Researcher: The target is a hemerythrin domain-containing protein from Treponema pectinovorum: MNTDLYISKHRIVQEYLQTIDKLAKQGVKENAAEIALNINKMTGIIKMHLASEDKLLYPELLASKSENVKKITKQYMDEMGDLYKAYGNFAEEFRTPSKIEENSQKFVESFKAVEAALNTRIAREERELYPLAE

The starting design is an 86-residue minibinder: EEEEEEEEAGGLSPEQKQEFIREIKEAVEDEASSPDGIDPELAQEIADFTILFFRATGDPQAARKFAQELKALMVKPEREALRERQ

Predicted starting complex, target first:
Amino acid sequence: MNTDLYISKHRIVQEYLQTIDKLAKQGVKENAAEIALNINKMTGIIKMHLASEDKLLYPELLASKSENVKKITKQYMDEMGDLYKAYGNFAEEFRTPSKIEENSQKFVESFKAVEAALNTRIAREERELYPLAE
Amino acid sequence: EEEEEEEEAGGLSPEQKQEFIREIKEAVEDEASSPDGIDPELAQEIADFTILFFRATGDPQAARKFAQELKALMVKPEREALRERQ
């Protein structure tokens, strides 16, 4: 299948991450409302992206005759489960401006961890996983 | 028994596929214009993933169902905060 749409949505997630990083550096408490809004929009895109992978990409890869492709796919699915839980905890903890304001130092630390994990996963999907779907 | 059979089982013609895709884009634009509708940026994302799903499956009804599932995944911060105060 063509994975170009998935890659384009990765760029959109990365744009949200860059926007949130910029807002936090300019002032977490001053920008808490805008940060929360960007987190919630990014969360929607991440959820839709994973839902599409679950319905289309992963079933195609698991139907491969290659045992190596199936093994890699199952590993990526398991790892996505852990990442999605960690992301979900982050997004829920900082869902509103007041939650971000209450724990602004924890927000910065948690966001850096989530940003690194998402960027690492994006790079691995594009370099290893998505080429197997052609 | 004649010409109707050519379209019945295999799926949609190229023109029918393009019409469905246009229909999805218009429905998303209409919803995004509503005062309480989906944020326009997220509405565009729903449209893009719905069109991908339709191109993979060829099934307009399944694609509309998938679009509703995607819509259900979204969160609106202002409305969420109001619900928590009830």

How does it sit?

Modeller: All structures and outcomes here are computed predictions, and real binding may differ. The binder's third and fourth helices lie against a mostly helical surface. Binder F49 nestles among target L5, Y6, K9, M48, H49 and S52, while acidic binder residues pair with target K9, K41 and K55. Each step changes the template, the best binder so far.

Researcher: Binder L52 touches target L5, Y6 and L56, and F53 touches target K55 and L56. If L52I and F53R were the only differences, would binding remain the same?

Modeller: No, predicted binding drops sharply, with no reliable pose. Arginine beside target K55 may be repelled, though isoleucine's shape could also matter.

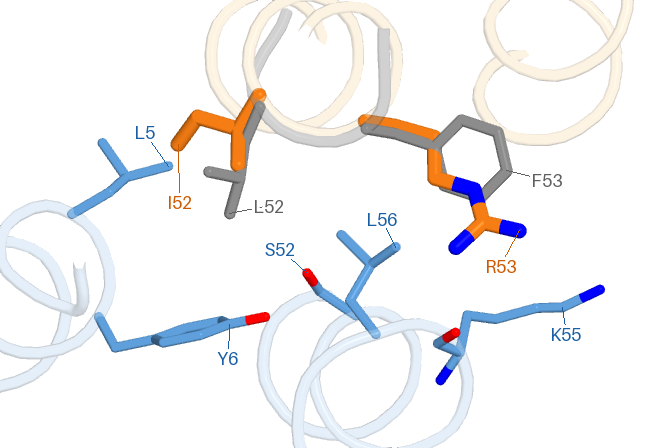
L52I and F53R overlaid on the template's pose near target Y6, K55 and L56, with old side chains gray, new ones orange and target residues blue. Only one of the repeated predictions is pictured each time, with dashes for its possible hydrogen bonds; the discussion ignores those that don't recur across predictions.

Researcher: Binder L42 rests on target K41 and I45, and L73 on target K47. How do L42I and L73K affect recognition?

Modeller: Predicted recognition suffers badly, and the placement becomes uncertain. One possible cause is the new lysine facing target K47.

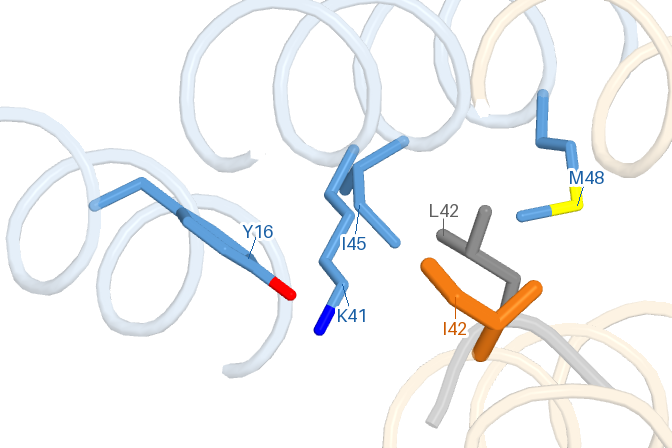
L42I near target K41, I45 and M48.

Researcher: If we make L52H, on that same leucine, and P77Q, where the fourth-helix proline grazes target L37 and N40, do we lose affinity?

Modeller: No, predicted affinity rises, and this becomes the template. H52 hydrogen-bonds to target Y6, while Q77 bonds to target K47 and the N40 backbone. Removing proline may also steady the helix, but neither change is isolated.

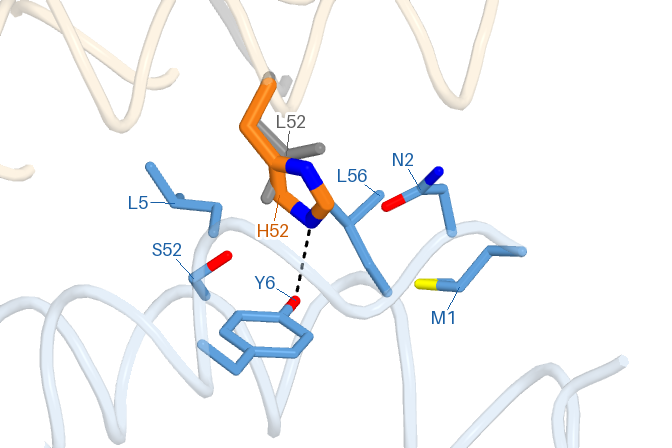
L52H near target M1, L5 and Y6.

Researcher: Next come D48S, H52Y, L70K and Q77M. Binder D48 pairs with target K9, L70 touches target M48, and H52 and Q77 make those new bonds. Tighter or looser?

Modeller: Much looser in the prediction, with no dependable pose. Removing a salt bridge and Q77's polar group while putting charge against methionine offers several possible causes.

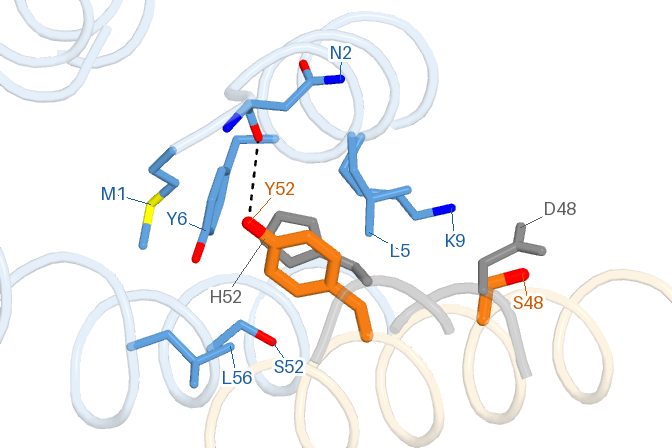
H52Y and D48S near target Y6 and K9.

Researcher: Binder L42 now touches target M48, and F53 target L56. Would L42H with F53I leave binding the same?

Modeller: Yes, predicted binding is about the same, so the template stays. H42 bonds to the target K41 backbone, and I53 touches target K55 and L56, but binder E41 loses its salt bridge. Gains and losses may cancel.

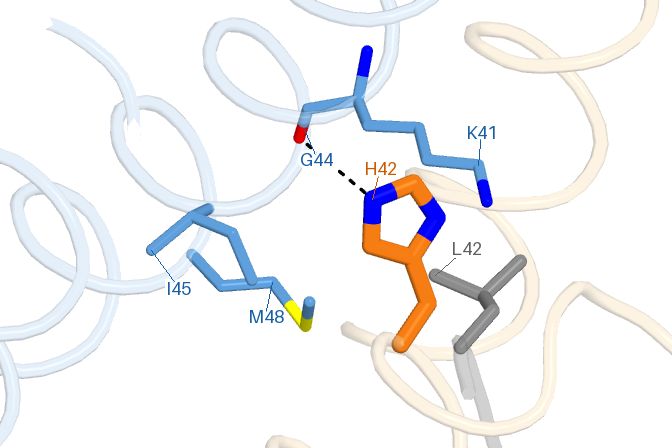
L42H near target K41, G44 and I45.

Researcher: What does L42H do to recognition alongside E45T? Binder E45 pairs with target K9 and touches target I45 and M48.

Modeller: Predicted recognition improves, and both changes are kept. H42 again bonds to the backbone, and T45 fits against target K9, I45 and M48. With D48 also there to pair with that lysine, a compact residue may suffice.

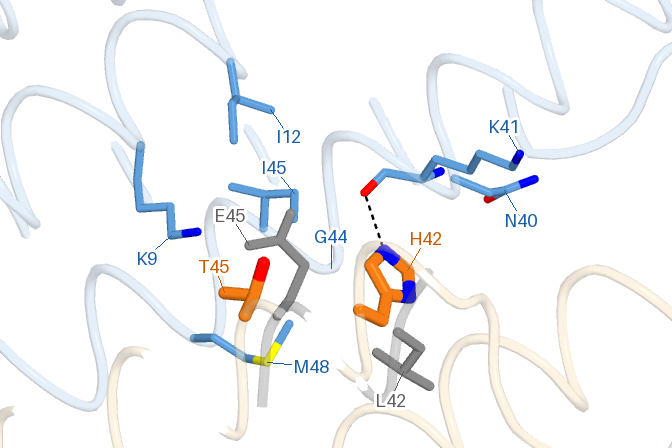
E45T and L42H near target K9, K41, I45 and M48.

Researcher: Binder R55 and loop residue D59 make no lasting target contact. Do R55Q and D59S cost affinity?

Modeller: No, predicted affinity holds, and the template stands. Neither replacement engages the target, which probably explains it.

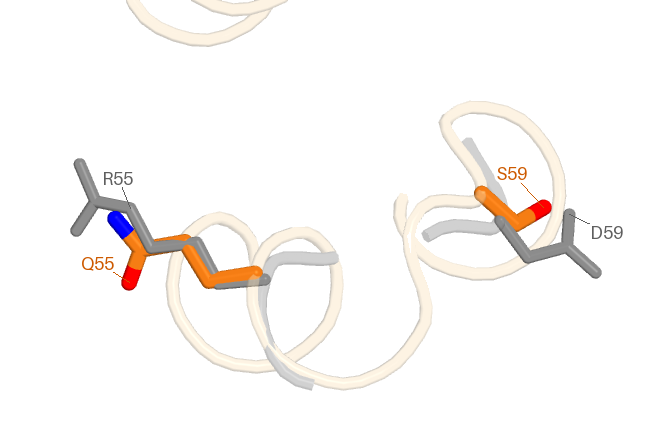
R55Q and D59S, with no target residue close enough to draw.

Researcher: Take F49Y, in the pocket by target H49, and L70F, where leucine meets target M48. Tighter or looser?

Modeller: Looser, as modelled. Y49 adds a hydrogen bond to target H49 and F70 reaches target A51, but binder F66 loses A51. The larger ring at 70 may crowd its neighbour.

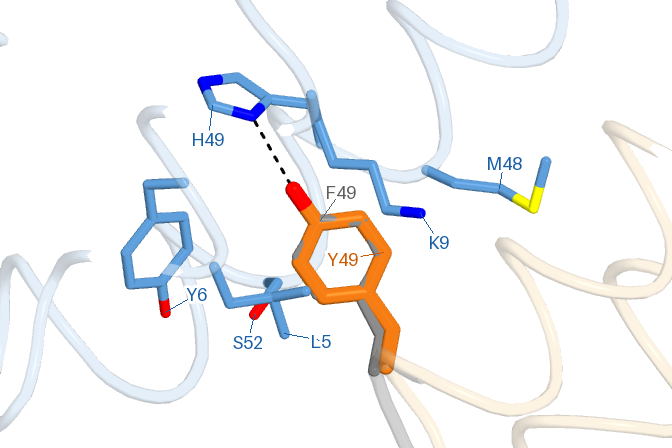
F49Y near target M48, H49 and S52.

Researcher: With F49D in that pocket and H52N at the contact with target M1, L5 and Y6, would binding stay the same?

Modeller: No, predicted binding falls steeply, and no convincing pose emerges. Two small polar residues probably cannot cover the surface the rings did.

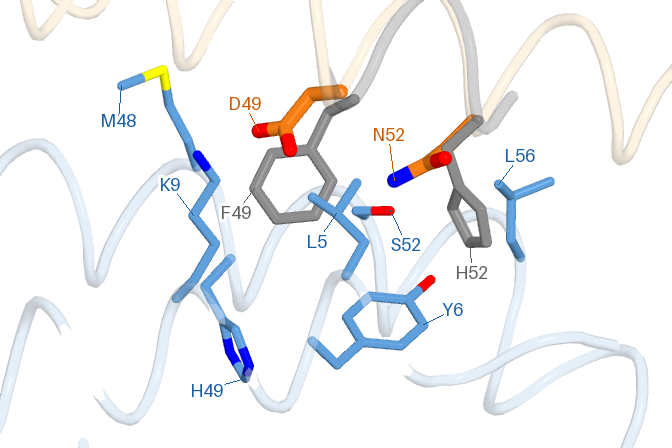
F49D and H52N overlaid on the template's pose near target L5, Y6 and M48.

Researcher: Binder I46 touches target M48, and E80 brushes target R95. How do I46F and E80R affect recognition?

Modeller: Predicted recognition suffers. F46 scarcely reaches target M48, and binder M74 loses it. R80 pairs with target E92 but sits near positive R95, so poorer packing and repulsion may both contribute.

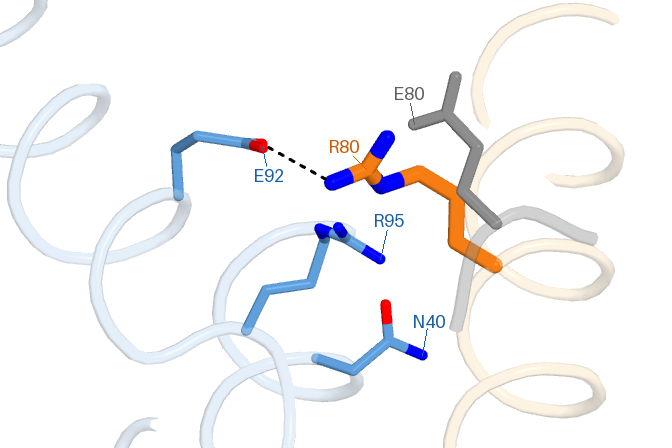
E80R near target E92 and R95.

Researcher: Binder E41 bonds to target Y16, and T45 touches target K9, I45 and M48. Do we lose affinity with E41Y and T45W?

Modeller: Yes, predicted affinity falls a long way. W45 reaches more residues, but Y41 lacks the Y16 bond, and binder D39 and H42 lose target K41. The bulk may pry this end away.

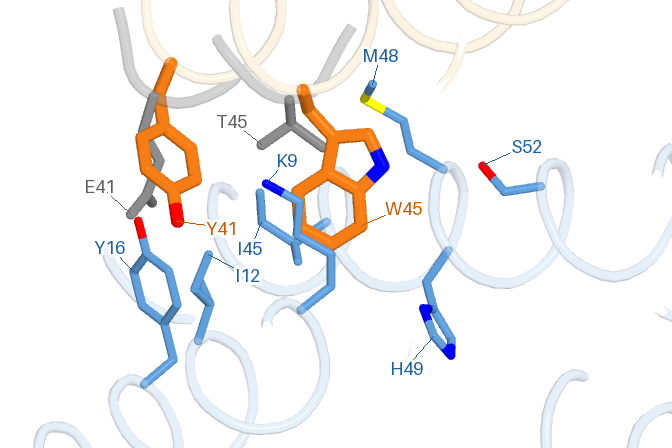
T45W and E41Y near target I12, Y16 and I45.

Researcher: Consider D30R, F53Y, F66L and A81I. Binder D30 has no steady contact, F53 touches target L56, F66 target A51, S52 and K55, and A81 target N40. Tighter or looser?

Modeller: Tighter in the prediction, and all four carry forward. Y53 adds target K55 and I81 adds target R95, while L66 keeps only K55 and R30 stays clear. Packing along those long basic side chains may outweigh the hydrogen bonds lost from H52 to target Y6 and Q77 to target K47.

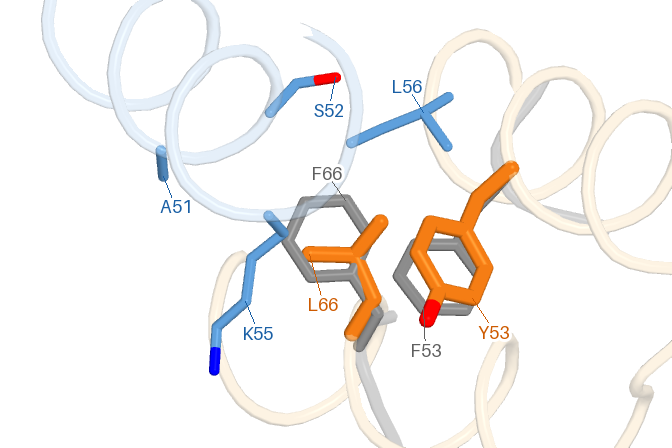
F66L and F53Y near target K55 and L56.

Researcher: Binder I46 touches target M48, F49 fills its pocket, A72 has no steady contact, and E84 pairs with target R95 and K99. Would I46V, F49Y, A72D and E84A leave binding the same?

Modeller: Yes, predicted binding barely moves, and none is kept. V46 only grazes M48, Y49 bonds to target H49, and D72 stays clear. A84 loses the salt bridges but also escapes target E92's like charge, perhaps a fair trade.

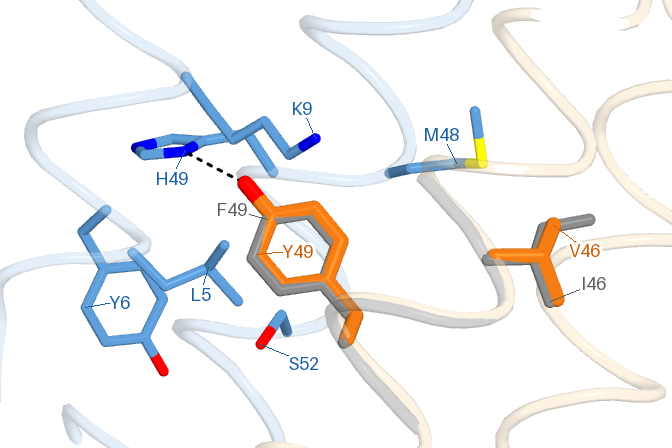
F49Y and I46V near target M48 and H49.

Researcher: Binder E41 bonds to target Y16, and Q77 to the target N40 backbone. What do E41M and Q77T do to recognition?

Modeller: Predicted recognition suffers. M41 makes only glancing contact, and the shorter T77 bonds to target K47 instead. Losing both original hydrogen bonds is a plausible cause.

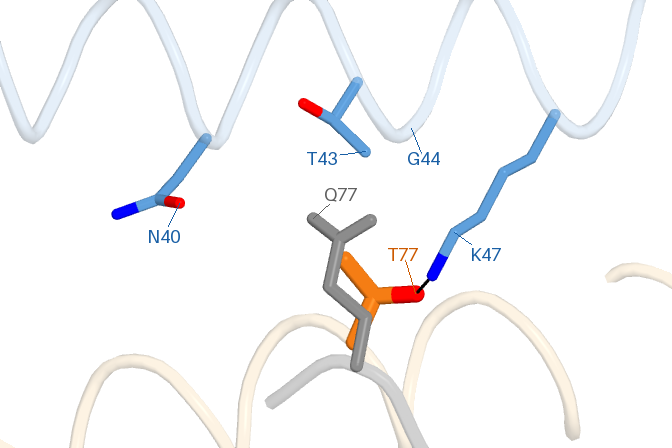
Q77T near target N40, T43 and K47.

Researcher: Do F49D, Y53F, Q77E and E84A cost affinity? They alter the pocket residue and the contacts with target K55 and L56, N40 and T43, and R95 and K99, respectively.

Modeller: Yes, predicted affinity drops heavily, and the binder shifts. D49 pairs with target K9 and E77 with target K47 and R95, while F53 and A84 hardly make contact. Both F49D variants fare badly, suggesting salt bridges cannot replace the ring's packing.

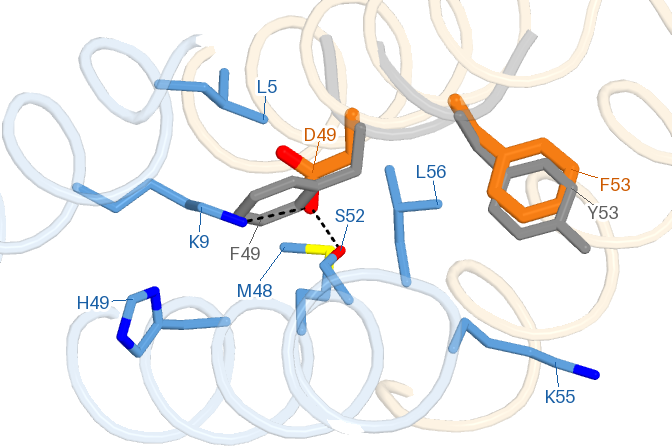
F49D and Y53F near target K9, S52, K55 and L56.

Researcher: Binder I81 touches target N40 and R95, and R85 skims target T96. Is I81L with R85I tighter or looser?

Modeller: Neither; predicted affinity is similar, so the template remains. L81 keeps R95, and I85 still only skims T96. This edge seems to tolerate either branched residue at 81.

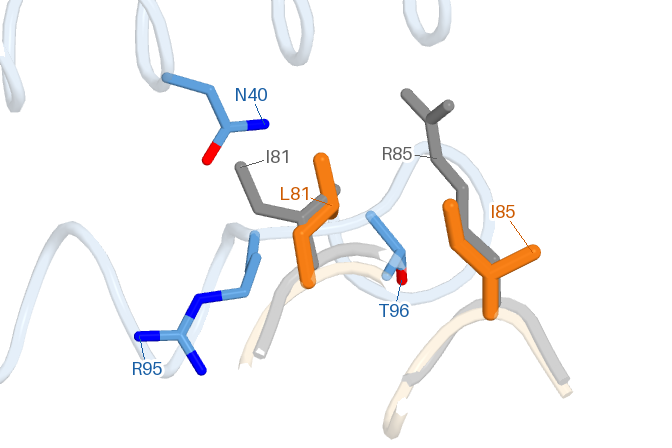
I81L and R85I near target N40, R95 and T96.

Researcher: Binder I46 touches target M48, and A56 target L56. Would I46V with A56V leave binding the same?

Modeller: Yes, essentially, in the prediction, and neither is adopted. V46 recedes from M48, while V56 adds target M1. These may be minor or offsetting contacts.

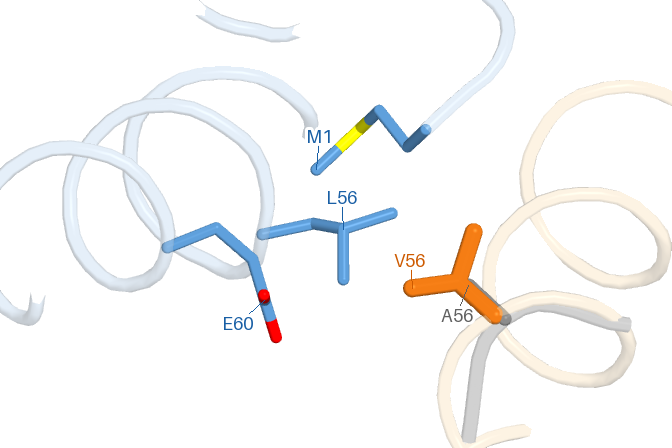
A56V near target M1 and L56.

Researcher: How do T45Y, M74N, E80Y and I81K affect recognition? Binder T45 touches target K9, I45 and M48, M74 target G44 and M48, E80 pairs with target R95, and I81 touches target N40 and R95.

Modeller: Predicted recognition suffers. Y45 gains hydrogen bonds around target H49 and S52, but binder F49 loses target M48 and H49, suggesting competition for the pocket. N74 keeps only M48, and neither Y80 nor K81 holds R95.

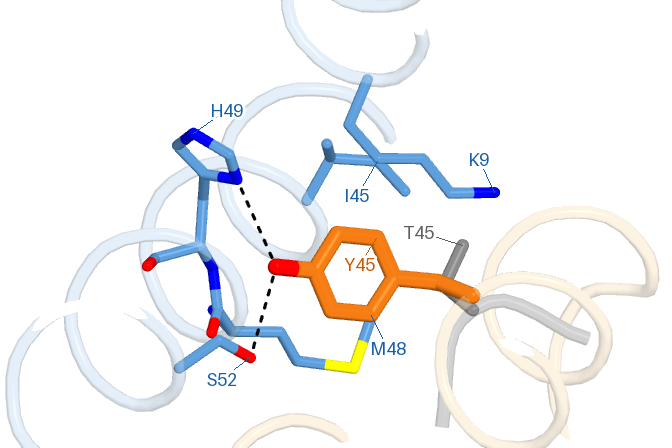
T45Y near target M48, H49 and S52.

Researcher: Which design is best overall, and what does this target want?

Modeller: The template carrying D30R, L42H, E45T, L52H, F53Y, F66L, P77Q and A81I, which is predicted to bind far better than the start: EEEEEEEEAGGLSPEQKQEFIREIKEAVEREASSPDGIDPEHAQTIADFTIHYFRATGDPQAARKLAQELKALMVKQEREILRERQ

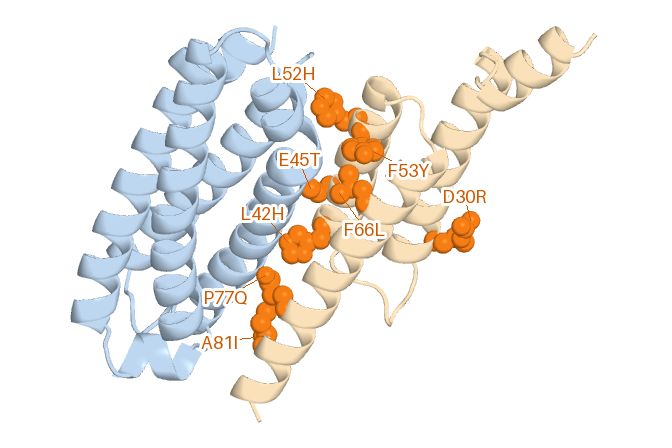
The final complex, with the target pale blue, the binder pale orange and changed side chains as orange spheres.

The predictions favor an aromatic ring at binder 49, flanked by histidine at 52 and tyrosine at 53, with nonpolar residues at 46, 70 and 74 around target M48. They favor compact threonine at 45 and hydrogen-bonding E41, H42 and Q77, which reach target Y16 and the backbone of K41 and N40. Binder acids at 39, 48, 69 and 80 complement the target's lysines and R95, with a branched nonpolar residue at 81.

They disfavor aspartate at 49, large rings at 45, and positive charge facing target K47, K55 or R95. Because changes come in groups, these preferences remain inferences.